Client: What surface does this antibody Fv cover on its target, an Xcc1710-like domain-containing protein?

Target: MKLHQDNNDNANVVTGYGDDHIMVNKLRHDGNLILTADSIHAPWAPLVRGDLVALSAEDLAAVAALRPEIIIVGTGRRQRFPAPVLLRPLIEARIGFEFMDLAAACRTYNILVAEGRAVALALLFESAP

Starting design: VH: QVQLQESGPGLVKPSETLSLTCTVSGFSKSSSGTHWVRQAPGKGLEWLGVIFPKGFTNYNTPFTSRLTISVDTSKNQFSLKLSSVTAADTAVYYCARSIFFLIDHWGQGTLVTVSS VL: EIVLTQSPDFQSVTPKEKVTITCRASQSVAFYIHWYQQKPDQSPKLLIKHFFFLESGIPSRFSGSGSGTDFTLTINSLEAEDAATYYCQQAGIFFSTFGQGTKLEIK

This is the structural model for those sequences.
């Protein structure tokens, strides 16, 4: 999948993606990662897959440490949801969160970056790169 | 501390355009969306759409051809225009604020009657 | 599109009773269900966020539960002031959908 590039003013935007990678400003990045408008963090949660079975509070804490307004977790080909107990610290810290399939997560991230939101995109792929 | 106030004509003729303004006051971060929700007399809440401060909008599917939501950030004002109205568009219209995805503040609402 | 169906549409209730209202989503919405109370001639008021967490200032007799597609709002010992219409809401960042409402009246 390839997304049209709408803005190239230094912000990291998703310009494409596949089953094991994303394209950030036309550059390929393999495997799970965290993306913000000004940073890329990899590796992140390298043993976790889109089914969320191995997702931990420590994995989410790494995303929250970037102090985003909202965290968008991409869960691969399907939307999947973690155990609600993992979300309590985010709710108490008033950090927004959404869990979406990969395509929706990338589109939502790009929209929020264009709106100037402090968004973190945390991607979990279906397979290891 | 955040307050929303709807304003506009209470009576609109069929086939004309319903036009409302929502003025937002109090502390406001740029992370919030402004929603329009309506409620026909004796009926439930119906979400119409949302706008974010830099102009991103999303509309409920039945309204995409008739609805325009806009923002004037210099006045902290949000506008709703609904074209080609009929009696079915008679409702109380609310503007509301969300922090991210949670609507946490509602205006008092304004009744708009569509009648000849 | 997600459709939320509440049950019942209307219930006549007695003070001190336990009241349960259900909300069923046409597809999984997980923790994106919120509950609102609307008294006559008033704007809606947020009661419960993320199906489970009480909003600040809401009495502890209100609670929420559920999973997947089935969610409940419970009023554990009803008070006369709880007579109102209750709405469940599914909300994403860019969209929102409400259930049709459940009206509670005091006998």
């Amino acid at each position: 999948m390839k997304l049209h590039q709408d803005n190239n003013d230094n912000a990291n935007v998703v310009t494409g993606y596949g089953d094991d990678h994303i394209m950030v400003n036309k550059l390929r990045h393999d495997g799970n990662l965290i993306l913000t408008a000004d940073s890329i963090h990899a590796p992140w949660a390298p043993l976790v897959r889109g089914d969320l079975v191995a997702l931990s509070a420590e994995d989410l804490a790494a995303v929250a440490a970037l102090r985003p307004e909202i965290i968008i977790v991409g869960t691969g080909r399907r939307q999947r949801f973690p155990a609600p107990v993992l979300l309590r610290p985010l709710i108490e810290a008033r950090i927004g969160f959404e869990f979406m399939d990969l395509a929706a997560a990338c589109r939502t991230y790009n929209i929020l970056v264009a709106e100037g939101r402090a968004v973190a995109l945390a991607l979990l792929f279906e397979s290891a790169p | 501390q955040v307050q929303l106030q709807e304003s506009g004509p209470g009576l609109v003729k069929p086939s004309e355009t319903l036009s409302l303004t929502c003025t937002v006051s109090g502390f406001s971060k740029s992370s919030s969306g402004t929603h329009w929700v309506r409620q026909a007399p004796g009926k439930g809440l119906e979400w119409l759409g949302v706008i974010f401060p830099k102009g991103f909008t999303n509309y409920n599917t039945p309204f995409t051809s008739r609805l325009t939501i806009s923002v004037d950030t210099s006045k902290n004002q949000f506008s709703l225009k609904l074209s080609s109205v009929t009696a079915a568009d008679t409702a109380v219209y609310y503007c509301a604020r969300s922090i991210f995805f949670l609507i946490d503040h509602w205006g008092q609402g304004t009744l708009v009657t569509v009648s000849s | 599109e997600i459709v939320l169906t509440q049950s019942p549409d209307f219930q006549s209730v007695t003070p001190k009773e336990k009241v349960t209202i259900t909300c069923r989503a046409s597809q999984s919405v997980a923790f994106y269900i919120h509950w609102y109370q609307q008294k006559p001639d008033q704007s809606p008021k947020l009661l419960i966020k993320h199906f489970f967490f009480l909003e600040s200032g809401i009495p502890s007799r209100f609670s929420g539960s559920g999973s997947g597609t089935d969610f409940t709002l419970t009023i554990n010992s009803l008070e006369a002031e709880d007579a109102a219409t209750y709405y469940c809401q599914q909300a994403g960042i860019f969209f929102s959908t409400f259930g049709q409402g459940t009206k509670l009246e005091i006998k």

Consultant: It covers the strand from Gly96 to Phe99, nearby hydrophobic residues including Phe81, Ile91 and Leu112, and the charged Glu115 and Arg117. All structures and outcomes here are computed predictions, not measurements. Binder residues carry H: or L: for the heavy or light chain, target residues have no prefix, and numbering is sequential along each chain.

Client: The first trial changes L:alanine 30, which rests against Phe81, to glutamine. Any binding penalty?

Consultant: None; it's a predicted bonus, and this becomes the working design. Glutamine keeps the Phe81 contact while L:Phe53 gains Glu92, so the benefit may be indirect.

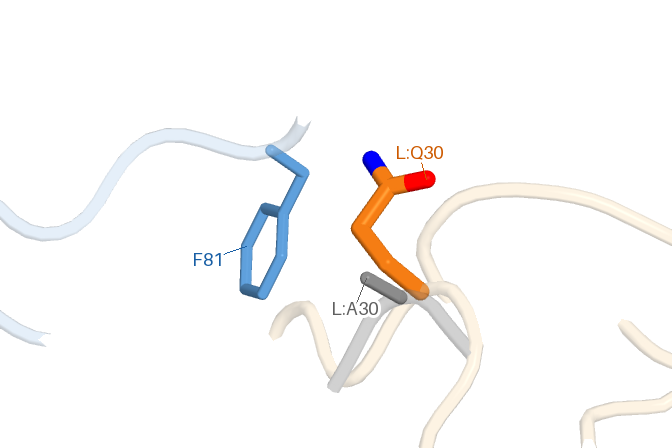
L:alanine 30 to glutamine beside Phe81, with the old side chain gray, the new one orange and target residues blue. These views use one predicted model apiece and draw its polar contacts as dashes; some don't hold up in repeat predictions, and the text doesn't count them.

Client: H:Phe52 lies against Glu115. Is the binder worse than the working design after H:phenylalanine 52 to tyrosine?

Consultant: Yes, it is predicted to bind far worse. No reliable pose emerges; perhaps the added hydroxyl has no room.

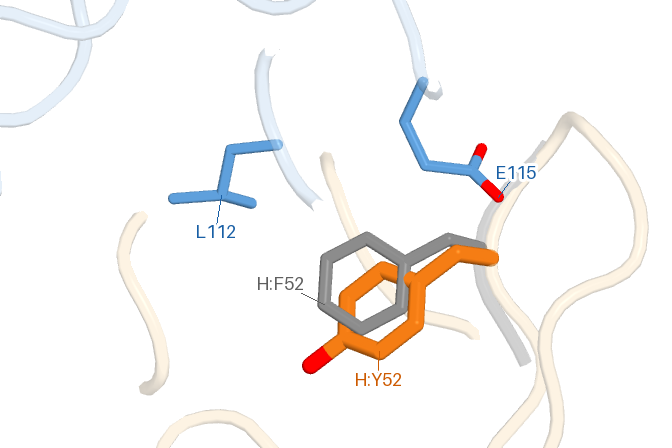
H:phenylalanine 52 to tyrosine, with Leu112 and Glu115.

Client: L:Tyr32 contacts Phe81 and Glu98, hydrogen bonding to Glu98 and the Phe99 backbone. Is L:tyrosine 32 to lysine favourable or unfavourable?

Consultant: Unfavourable in the prediction, so tyrosine stays. Lysine forms a salt bridge with Glu98 but loses the other contacts, suggesting that charge alone cannot replace them.

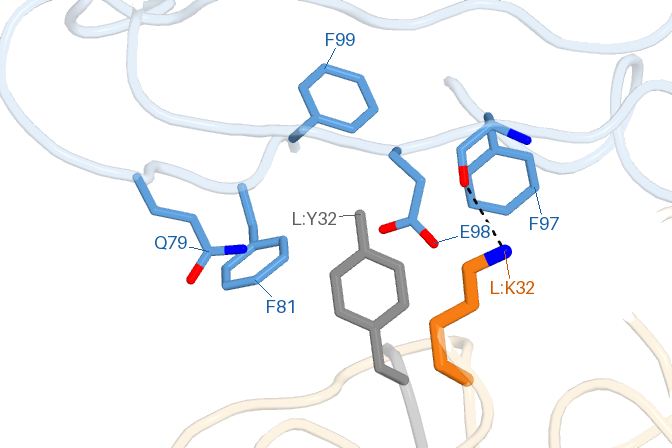
L:tyrosine 32 to lysine, with Phe81, Glu98 and Phe99.

Client: L:His50 touches Ile91 and Phe97. True or false: L:histidine 50 to phenylalanine weakens binding.

Consultant: True, predicted binding is far weaker, with no dependable pose. Despite its hydrophobic neighbours, this position may need histidine's smaller, polar ring.

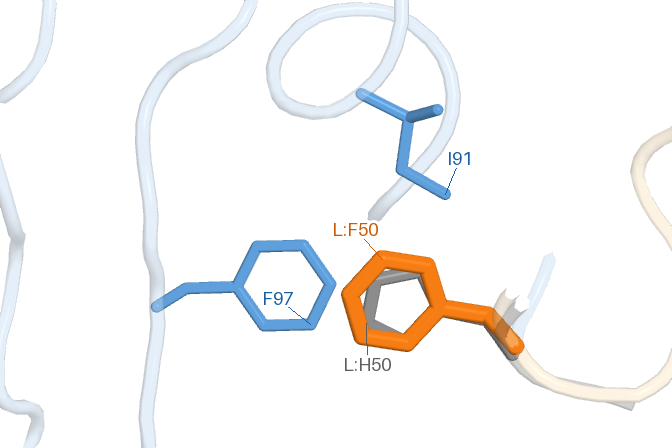
L:histidine 50 to phenylalanine, with Ile91 and Phe97.

Client: One trial combines H:serine 32 to aspartate, H:phenylalanine 100 to valine and L:glutamine 30 to tyrosine. The old residues graze Arg117, contact Glu69 and contact Phe81, respectively. How does recognition change?

Consultant: Modelled recognition worsens, and none is kept. H:Asp32 has no stable contact, H:Val100 meets Gly96, and L:Tyr30 touches Phe81, Pro82 and Pro84, hydrogen bonding to the Pro82 backbone. Other light-chain contacts with Ile70, Pro84 and Glu92 disappear, but no single edit can be blamed.

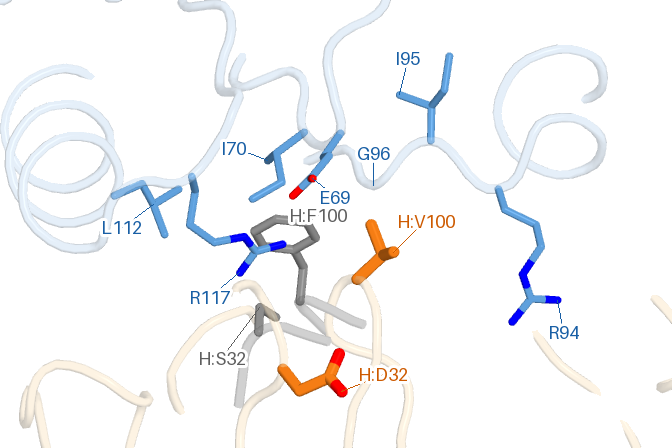
H:phenylalanine 100 to valine and H:serine 32 to aspartate, with Glu69, Gly96 and Arg117.

Client: H:Ser31 makes a backbone hydrogen bond with Arg117, H:Pro53 grazes Glu115, and H:Phe100 touches Glu69. Are H:serine 31 to glycine, H:proline 53 to arginine and H:phenylalanine 100 to tyrosine together an improvement?

Consultant: No, a large predicted regression. H:Gly31 keeps its bond, H:Arg53 makes a backbone hydrogen bond with Glu115, and H:Tyr100 touches Glu69 and Gly96. H:Gly55 loses its bond to Glu115, so that loop may be distorted, though the edits' effects cannot be separated.

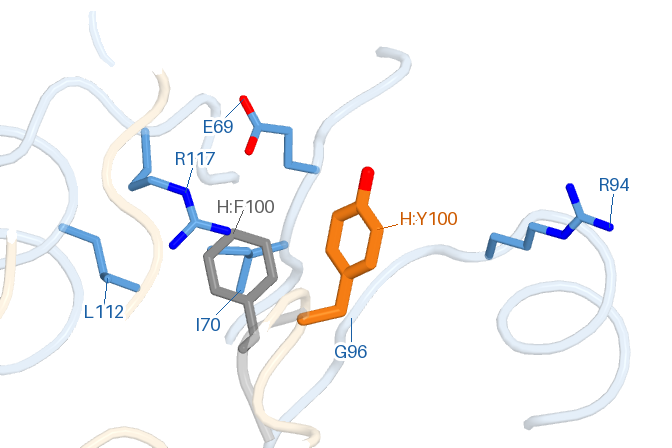
H:phenylalanine 100 to tyrosine, with Glu69, Arg94 and Gly96.

Client: L:Phe31 nestles among Phe81, Pro82, Leu87, Phe97 and Phe99. Any penalty from L:phenylalanine 31 to isoleucine?

Consultant: Yes, a computed penalty. Isoleucine reaches only Leu87 and Phe97, so the broad ring probably fills this hydrophobic pocket better.

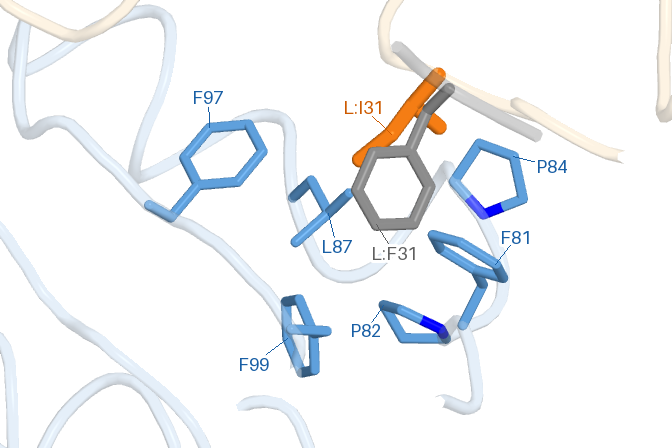
L:phenylalanine 31 to isoleucine, with Phe81, Leu87, Phe97 and Phe99.

Client: H:Lys54 lies against Glu115 and makes a backbone hydrogen bond with it. Is binding worse after H:lysine 54 to glutamine?

Consultant: Yes, far worse in the prediction, with no trustworthy placement of the binder. Losing the positive charge beside Glu115 is a plausible cause.

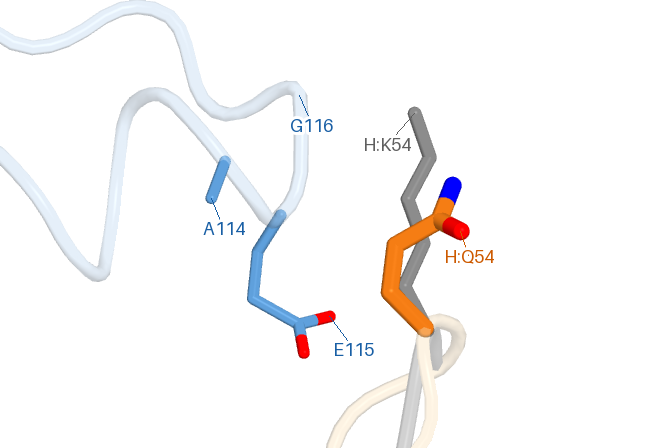
H:lysine 54 to glutamine, with Ala114, Glu115 and Gly116.

Client: L:Ile93 contacts Ile70, Glu98 and Leu112, with a backbone hydrogen bond to Glu98. Is L:isoleucine 93 to tyrosine favourable or unfavourable?

Consultant: Strongly unfavourable, as modelled. The pose is uncertain, but tyrosine may be too bulky for this spot between strand and helix.

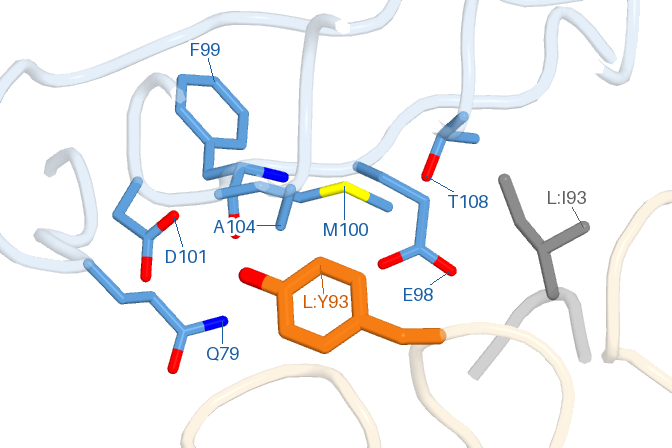
L:isoleucine 93 to tyrosine, overlaid on the earlier design's pose, with Glu98, Met100 and Thr108.

Client: H:Ser31 has its backbone bond to Arg117. True or false: H:serine 31 to tryptophan loosens binding.

Consultant: True, it is expected to bind less tightly. Tryptophan only brushes Arg117, and its bulk may pull the backbone out of bonding position.

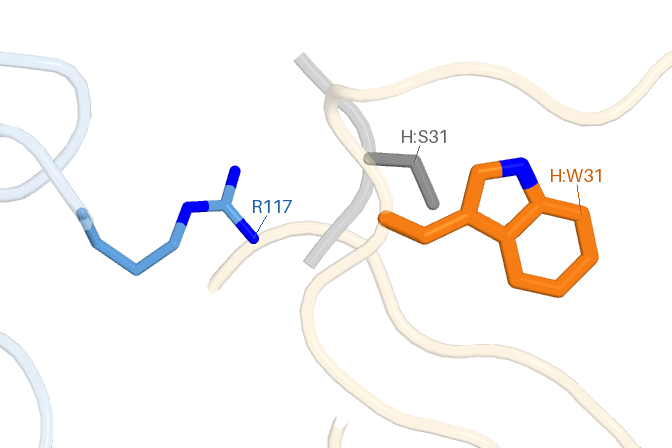
H:serine 31 to tryptophan, with Arg117.

Client: H:Gly55 makes a backbone hydrogen bond with Glu115. How does H:glycine 55 to proline alter recognition?

Consultant: Predicted recognition worsens sharply, leaving no convincing pose. Proline lacks an amide hydrogen and restricts the backbone, and either could disrupt this loop. The working design still carries only the L:Gln30 edit.

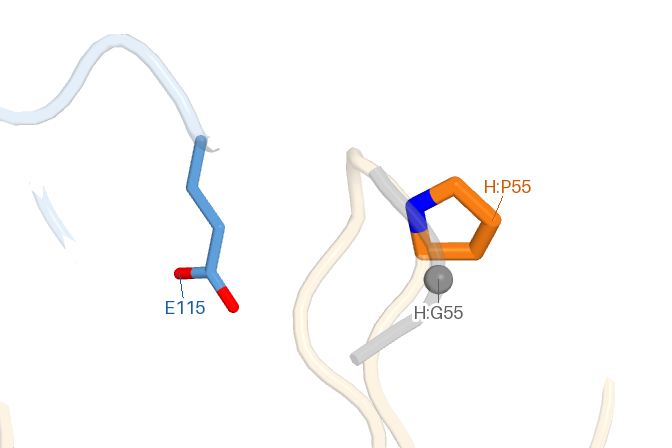
H:glycine 55 to proline, with Glu115.

Client: L:Ala91 only grazes Glu98. Is L:alanine 91 to lysine an improvement?

Consultant: Yes, a predicted improvement, and it joins the working design. Lysine also hardly touches Glu98, while H:Phe101 trades Gly96 for Glu69 and Ile70, and H:Phe100 leaves Glu69. The contacts offer no clear explanation, though longer-range attraction to Glu98 may help.

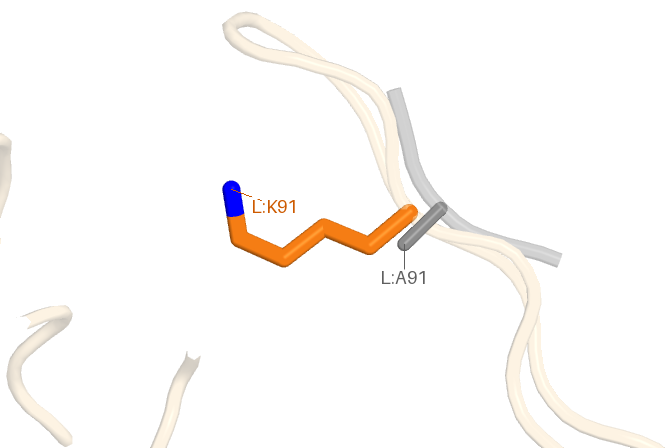
L:alanine 91 to lysine, with no target residue close enough to draw.

Client: H:Ile99 has no stable contact, H:Phe101 touches Glu69 and Ile70, and L:Tyr32 meets Phe81, Glu98 and the Phe99 backbone. Any penalty from combining H:isoleucine 99 to leucine, H:phenylalanine 101 to leucine and L:tyrosine 32 to arginine?

Consultant: None; it's a computed bonus, and all three carry forward. H:Leu99 still lacks a steady contact, H:Leu101 meets Ile70, Gly96 and Phe97, and L:Arg32 lies against Glu98, forming a salt bridge. Both the charge pairing and leucine's fit could contribute, but neither is isolated.

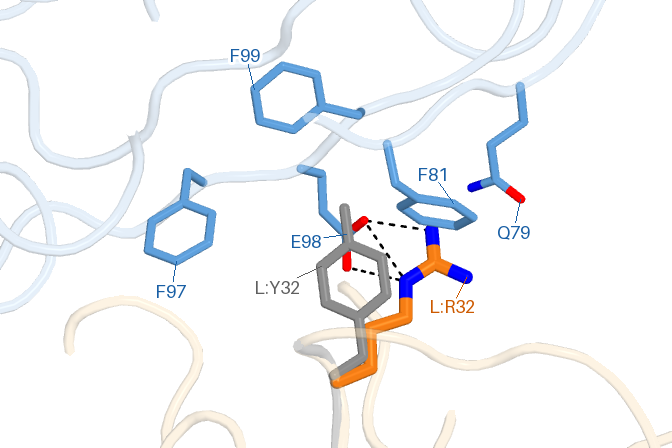
L:tyrosine 32 to arginine, with Gln79, Phe81, Glu98 and Phe99.

Client: H:Ser31 retains its backbone bond to Arg117. Is the binder worse after H:serine 31 to arginine?

Consultant: Yes, predicted binding is worse, so serine stays. Arginine loses the bond and only skims Gly116 and Arg117. As with tryptophan, size may be the trouble, here perhaps with charge repulsion too.

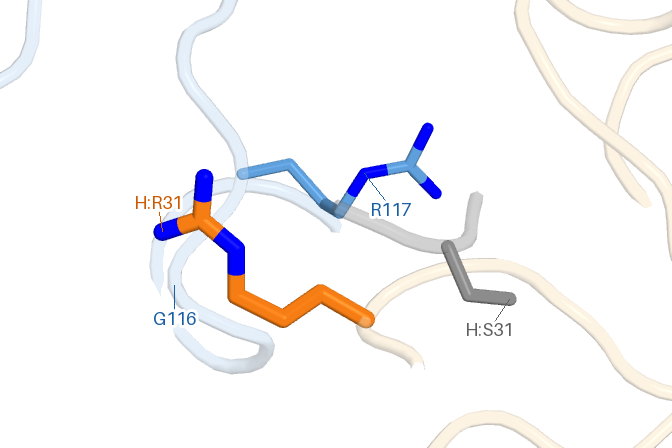
H:serine 31 to arginine, with Gly116 and Arg117.

Client: L:Gly92 scarcely reaches Glu98. Is L:glycine 92 to tyrosine favourable or unfavourable?

Consultant: Favourable in the prediction, and it is kept. The ring lies against Glu98 and Met100, probably covering unused surface, and L:Arg32 gains a hydrogen bond to Gln79.

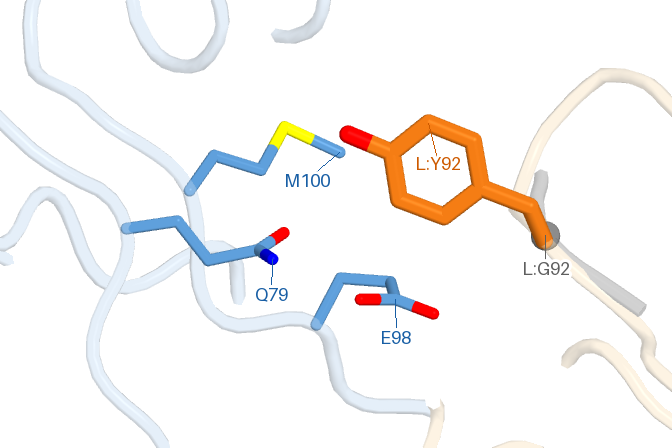
L:glycine 92 to tyrosine, with Gln79, Glu98 and Met100.

Client: L:Arg32 now touches Phe81, pairs with Glu98, and hydrogen bonds to Gln79 and the Phe99 backbone. True or false: L:arginine 32 to valine weakens binding.

Consultant: True, modelled binding is far weaker, so arginine stays. Valine merely brushes Phe81, apparently too short and nonpolar to sustain that network.

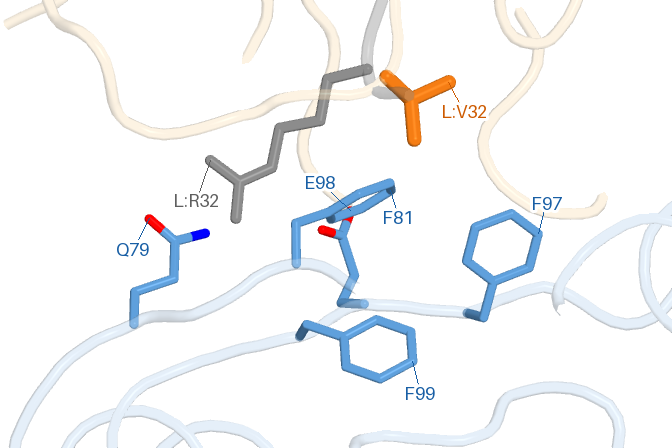
L:arginine 32 to valine, with Gln79, Phe81, Glu98 and Phe99.

Client: Which design comes out best overall?

Consultant: The one carrying H:Leu99, H:Leu101, L:Gln30, L:Arg32, L:Lys91 and L:Tyr92. It is predicted to bind far better than the start, with a confidently modelled interface.

Its sequence: VH: QVQLQESGPGLVKPSETLSLTCTVSGFSKSSSGTHWVRQAPGKGLEWLGVIFPKGFTNYNTPFTSRLTISVDTSKNQFSLKLSSVTAADTAVYYCARSLFLLIDHWGQGTLVTVSS VL: EIVLTQSPDFQSVTPKEKVTITCRASQSVQFRIHWYQQKPDQSPKLLIKHFFFLESGIPSRFSGSGSGTDFTLTINSLEAEDAATYYCQQKYIFFSTFGQGTKLEIK

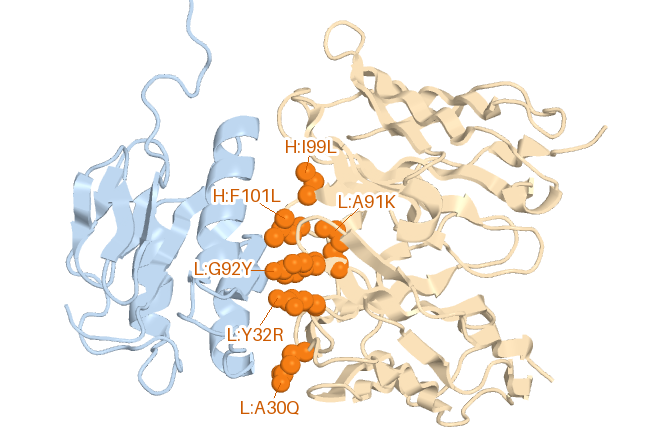
The whole final complex, with the target pale blue, the binder pale orange and side chains that differ from the start as orange spheres.

Client: What does this target want from a binder?

Consultant: The predictions favour broad hydrophobic coverage with polar contacts at Glu98 and Glu115. On the light chain, that means aromatic L:Phe31 in the pocket around Leu87 and Phe97, L:His50 against Ile91, L:Tyr92 over Met100, and L:Ile93 and L:Phe94 against Thr108 and Leu112. Position L:32 suits a large side chain that both packs and hydrogen bonds, as arginine and tyrosine do. L:Gln30 and L:Lys91 are favoured for less certain reasons.

On the heavy chain, they favour keeping H:Phe52, positive H:Lys54 and flexible H:Gly55 around Glu115, and small H:Ser31 beside Arg117. H:Leu101 adds hydrophobic contact with the strand, though its support comes only from a combined trial.

They argue against bulky replacements at H:31 or L:93, phenylalanine at L:50, isoleucine at L:31, lysine or valine at L:32, and disturbing the heavy-chain loop that holds Glu115.